# Nanobody substitutions against a nuclear transport factor 2 family protein

The target is a nuclear transport factor 2 family protein from Actinomycetota, possibly one domain of it. Its site combines two helical stretches with neighboring strands and loops.

Target sequence: MTVESTALQDQLDIMRLHHRYAWCLDHRDWSGLAGCFVDDAVVDYGTLGGDLVGAATVADFCRSVLEGLDASQHLIGNTMADVDGDEATATCYFQAQHVFVSDNGANTYLVAGTYTDQLRRVSDGWRIVRRTLTPMWRDGNAGVFAEAAARLAART

Starting nanobody sequence: QVQLVETGGGLVQPGGSLRLSCAASGFTFKDVDFGWARQVPGKGLEWVSYIFRKGLTDYQDSVKGRFTISRDNAKSTVYLQMNSLKPEDTAVYYCATWGFIAGSGKPIHSWGQGTQVTVSS

Numbering is sequential along each chain, not antibody-specific. All structures and outcomes come from computed comparisons of modelled interfaces, not from experiments. Each variant is compared with the parent sequence, the best design so far.

Initially, the nanobody's CDR2 loop meets the target around Thr47 and Arg138, while CDR3 lies against the helices carrying target Phe61 and Ala149.

## R53K, F100D and S104Q

Q: What follows from R53K in CDR2 with F100D and S104Q in CDR3?

A: Predicted binding is sharply reduced, and the parent sequence stays. No reliable complex emerges. Binder Phe100 originally rests against target Phe61 and Ser64, where a charged aspartate may fit poorly, but the three effects cannot be separated.

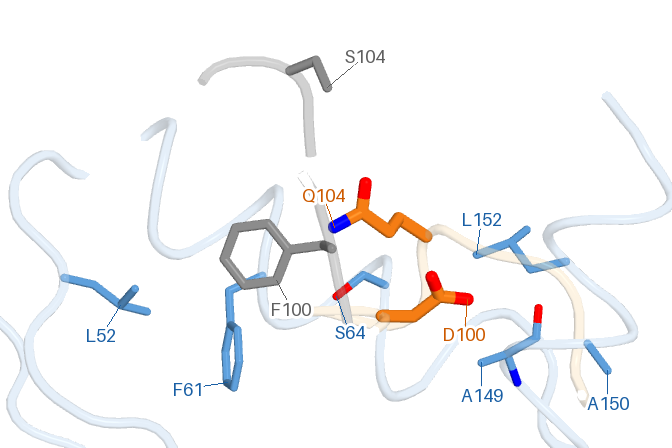
F100D and S104Q overlaid on the parent's pose near target Phe61 and Ser64, with old side chains gray, new ones orange and target residues blue. These views use one predicted model apiece and draw its polar contacts as dashes; the text counts only contacts that most of the models share.

## F100Y, G103A and S104R

Q: How does CDR3 respond to F100Y, G103A and S104R?

A: Predicted binding is essentially unchanged, so none is kept. Binder Tyr100 retains target Ser64 but trades Phe61 for Asp60. Binder positions 103 and 104, which only graze target Asp60 in the parent, now make no consistent contact.

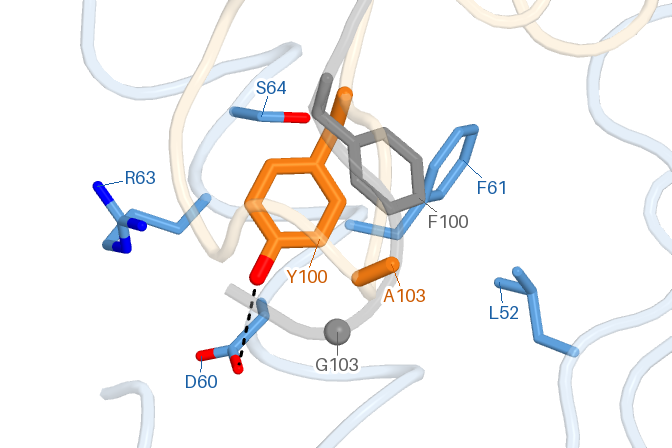
F100Y and G103A beside target Asp60, Phe61 and Ser64.

## Y50N, R53F and L56V

Q: What do Y50N, R53F and L56V do in CDR2?

A: The variant ranks far lower and is dropped. In the parent, binder Tyr50 touches target Ala142, Arg53 touches target Gly49, and Leu56 touches target Thr47 and Arg138. Shortening two side chains and removing a charge may undermine this surface, but the variant's placement is too uncertain to tell.

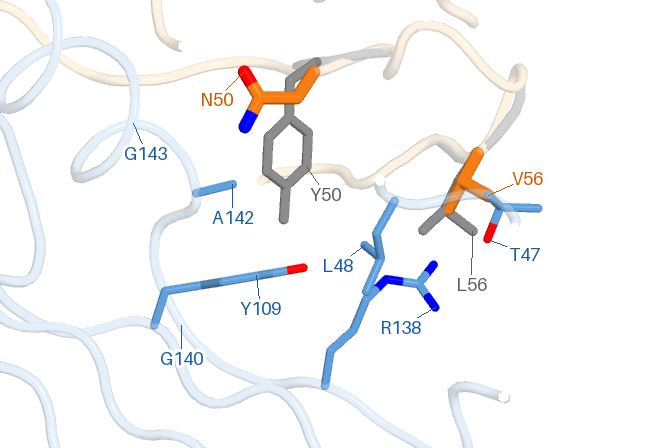
Y50N and L56V overlaid on the parent's pose near target Thr47, Arg138 and Ala142.

## H109F

Q: How does H109F in CDR3 fare?

A: Predicted binding is greatly improved, and this becomes the parent sequence. Binder His109 lies against target Ala149 and Ala150; phenylalanine keeps both and adds Ala146. These helical alanines offer histidine's ring nitrogens no side-chain partner, so removing histidine may matter more than the added contact.

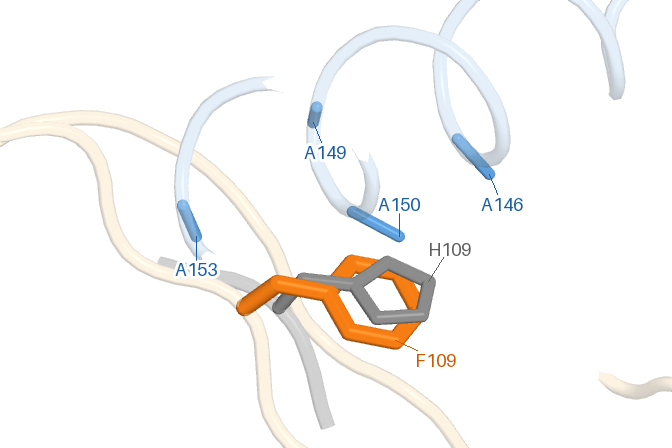
H109F against target Ala146, Ala149 and Ala150.

## K54G

Q: What happens when K54G removes a CDR2 side chain?

A: Computed binding goes up, and the substitution is carried forward. Binder Lys54 leans on target Gly46, Thr47 and Gly50. With glycine there, binder residues 54, 55 and 56 all gain backbone hydrogen bonds to the target Thr47 backbone. Glycine's smallness and flexibility probably let the loop settle closer. Binder Phe52 also reaches target Ala142, while framework Trp47 leaves target Gly143.

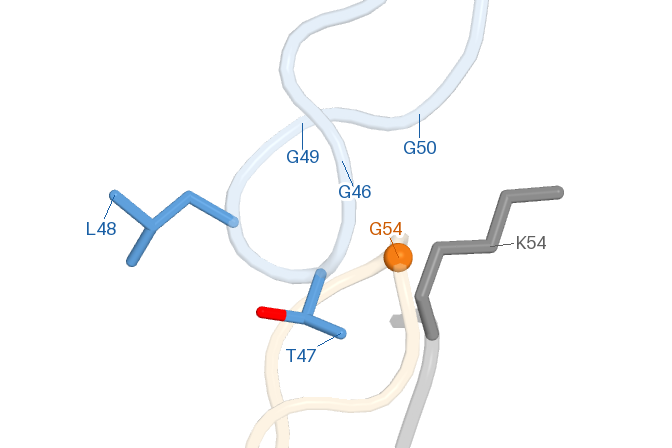
K54G beside target Gly46, Thr47 and Gly50.

## F100Y, A102V and P107D

Q: What is the effect of F100Y, A102V and P107D in CDR3?

A: The combination is computed to be favorable and joins the parent sequence. Binder Tyr100 adds a hydrogen bond to target Asp60, keeping Phe61 and Ser64 but leaving Thr57. Binder Asp107 retains proline's contact with target Leu152 and forms a salt bridge to Arg63. Binder Val102 merely brushes target Leu52 and Thr57.

In CDR2, Arg53 and Gly54 gain hydrogen bonds to the backbones of target Gly49 and Leu48, respectively. The new polar pairings plausibly help, but no substitution can be credited alone.

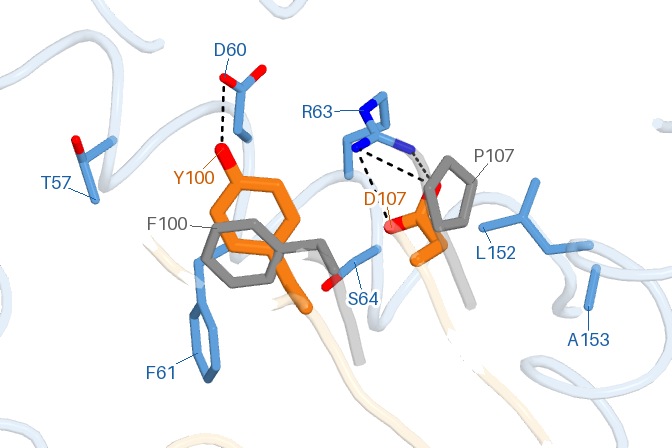
F100Y and P107D near target Asp60, Phe61, Arg63 and Leu152.

## R53L

Q: How does R53L in CDR2 compare?

A: It ranks lower, so arginine stays. Binder Arg53 hydrogen-bonds to the target Gly49 backbone and touches Phe61. Leucine, shorter and lacking a side-chain donor, still touches Gly49 but loses both of those interactions, a likely cost. Binder Gly54 also loses its bond to target Leu48, and Tyr100 leaves target Phe61.

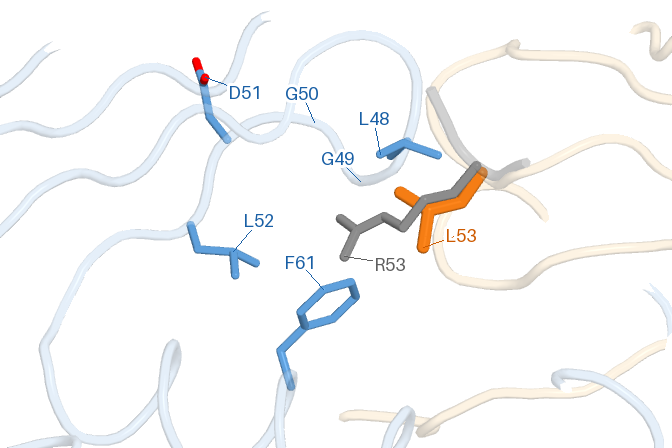
R53L near target Leu48, Gly49 and Phe61.

## Y50N, F52Y and D107Y

Q: What results from Y50N and F52Y in CDR2 with D107Y in CDR3?

A: The ranking holds about level, and the parent sequence stays. Binder Asn50 replaces tyrosine's hydrogen bonds to target Asn141 and Gly143 with one to the Ala142 backbone. Binder Tyr52 keeps target Leu48 but loses Phe145. Binder Tyr107 exchanges the salt bridge to target Arg63 for packing and a bond to the Asp60 backbone. Gains and losses may cancel.

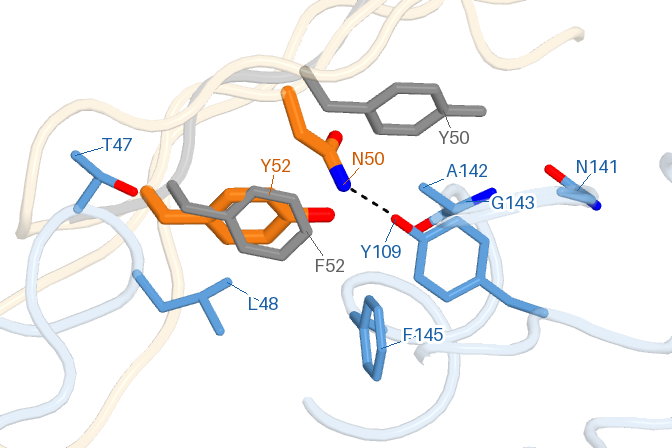
F52Y and Y50N near target Leu48, Asn141, Ala142 and Phe145.

## L56M

Q: What does L56M change in CDR2?

A: Computed binding stays about the same, and leucine is retained. Both binder residues lie against target Thr47, Leu48 and Arg138 and make the backbone bond to Thr47. A flexible, nonpolar side chain of similar size apparently serves equally well.

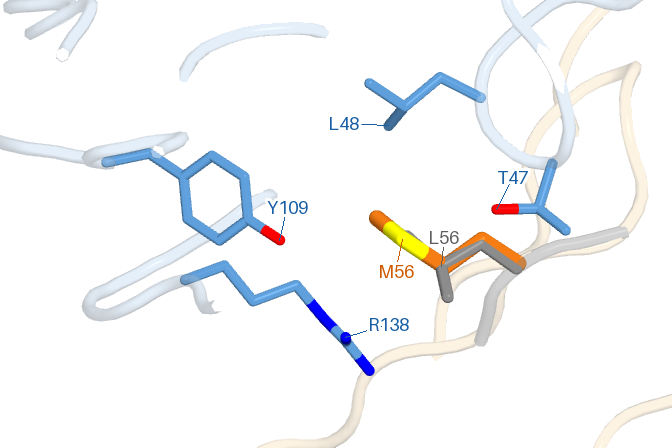
L56M beside target Thr47, Leu48 and Arg138.

## F52Y, R53K and D58N

Q: How do F52Y, R53K and D58N act together in CDR2?

A: They are computed to be strongly unfavorable and are discarded. The model finds no trustworthy arrangement. Neutral asparagine cannot reproduce binder Asp58's salt bridge with target Arg138, and lysine may not match Arg53's bond to target Gly49. Binder Tyr52 also adds a hydroxyl near target Leu48 and Phe145. Any of these could contribute.

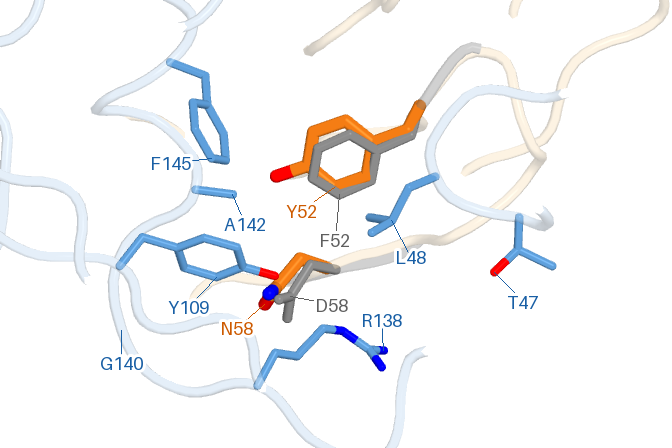
F52Y and D58N overlaid on the parent's pose near target Leu48, Tyr109, Arg138 and Phe145.

## G55F, L56P and Y100F

Q: Where do G55F and L56P in CDR2, with Y100F in CDR3, leave the design?

A: Computed binding goes down, and the parent sequence stays. Binder residues 54 through 56 lose their backbone bonds to target Thr47. Binder Phe55 finds no lasting partner, and Pro56, which lacks a backbone NH, lies against target Pro135 and Arg138. Binder Phe100 loses the hydrogen bond to target Asp60 and contact with Phe61. Either loop could account for the decline.

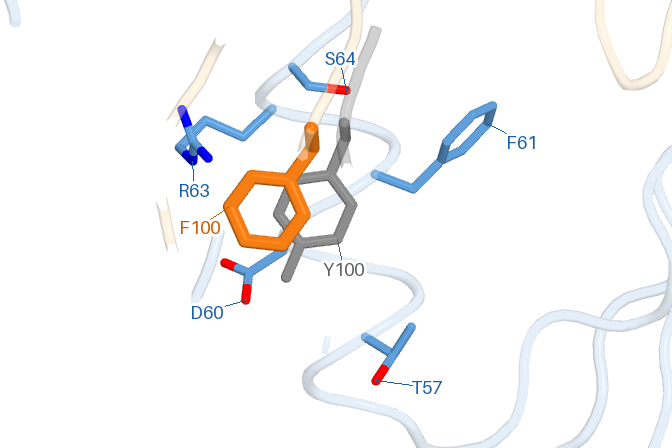
Y100F beside target Asp60, Phe61 and Ser64.

## G55N

Q: What does G55N do in CDR2?

A: Predicted binding is effectively unchanged, so glycine remains. Binder Asn55 preserves the backbone bond to target Thr47, although Gly54 loses its own. Asparagine can adopt some of glycine's unusual backbone angles, which may explain the tolerance.

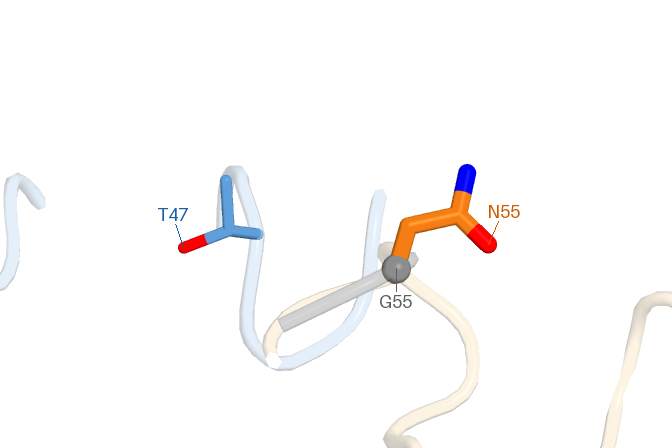
G55N next to target Thr47.

## R53W

Q: How does R53W in CDR2 perform?

A: Predicted binding is reduced, and the variant is set aside. Binder Trp53 keeps target Gly49 and Phe61 and adds Gly50 and Leu52. However, it hydrogen-bonds to the target Leu48 backbone instead of Gly49, and binder Gly54 loses its Leu48 bond. As with leucine, losing arginine's charge or bonding geometry seems costly, even with broader packing.

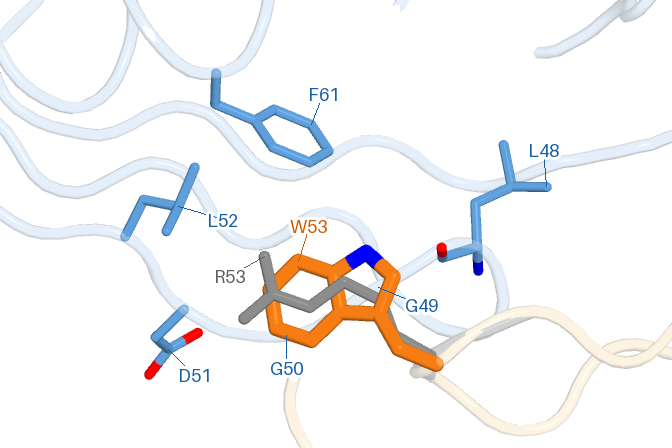
R53W near target Leu48, Gly49, Gly50, Leu52 and Phe61.

## F109M

Q: What is the outcome of F109M in CDR3?

A: The variant ranks about equally and is not adopted. Binder Met109 keeps target Ala149 and Ala150 and swaps Ala146 for Ala153. This helix face evidently does not require an aromatic ring.

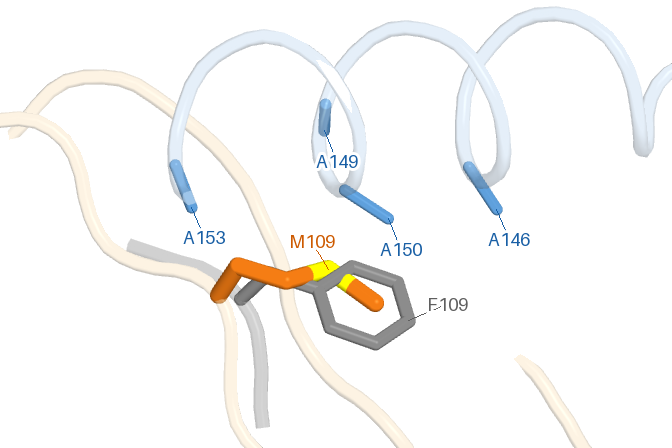
F109M along target Ala146, Ala149, Ala150 and Ala153.

## F109S

Q: And what about F109S at the same position?

A: Computed binding barely moves, and phenylalanine stays. Binder Ser109 touches only target Ala149, losing Ala146 and Ala150. The contacts do not explain this tolerance. It suggests that the earlier gain reflects removing histidine, though serine is tested in a later parent sequence.

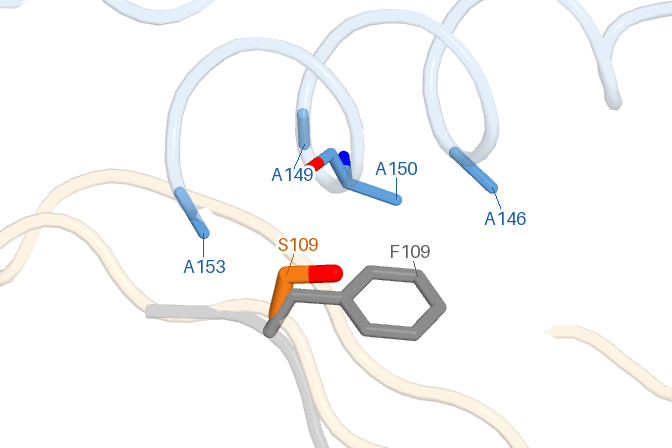
F109S facing target Ala146, Ala149 and Ala150.

## D107Y

Q: What does D107Y do alone in CDR3?

A: It is computed to be roughly neutral, so aspartate remains. Binder Tyr107 gives up the salt bridge but lies against target Arg63, Ser64 and Leu152 and hydrogen-bonds to the Asp60 backbone. The salt bridge therefore appears replaceable.

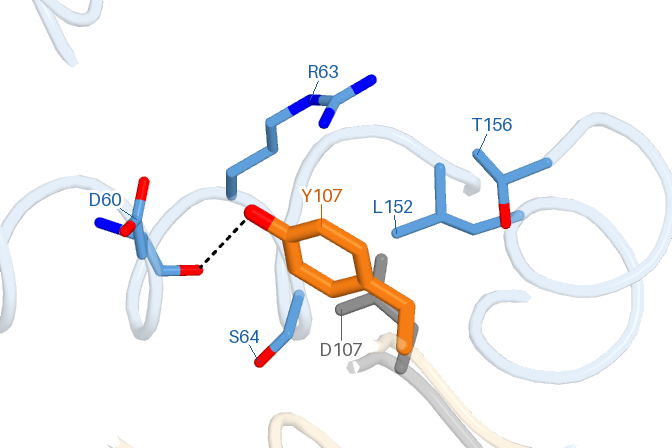
D107Y near target Asp60, Arg63, Ser64 and Leu152.

## The resulting design

The best design carries K54G, F100Y, A102V, P107D and H109F. It ranks far higher than the start, and its interface is predicted with confidence.

Final sequence: QVQLVETGGGLVQPGGSLRLSCAASGFTFKDVDFGWARQVPGKGLEWVSYIFRGGLTDYQDSVKGRFTISRDNAKSTVYLQMNSLKPEDTAVYYCATWGYIVGSGKDIFSWGQGTQVTVSS

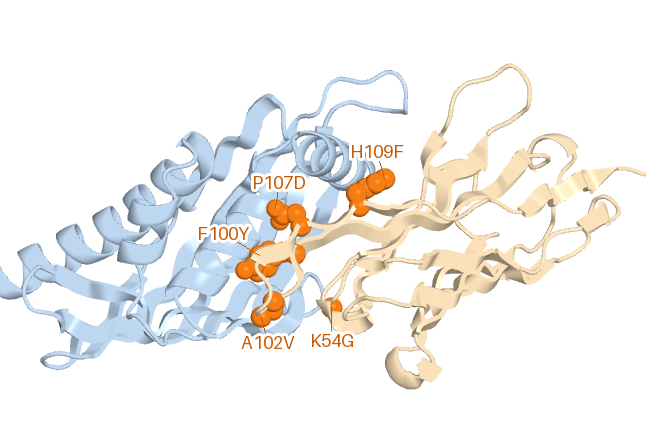
The final complex, with target pale blue, binder pale orange and side chains differing from the start as orange spheres.

## What this target wants

The predictions favor a CDR2 backbone that hydrogen-bonds along target Thr47 and Leu48, supported by binder Gly54 and Arg53. Binder position 55 accepts glycine or asparagine, and position 56 leucine or methionine. Binder Asp58 pairs with target Arg138, though its importance is never isolated.

On the helices, the favored design places binder Tyr100 against target Asp60 and Phe61, with aspartate or tyrosine at binder position 107 near target Arg63. Binder Trp47, Tyr50, Phe52 and Trp98 supply aromatic contacts along target Asn141 through Ala149. Binder position 109 accepts phenylalanine, methionine or serine.

The predictions argue against binder His109, Lys54, and leucine or tryptophan at position 53. Binder Asp100, Asn58, Phe55 and Pro56 warrant caution, but appear only in combinations that rank lower, so their individual effects remain unknown.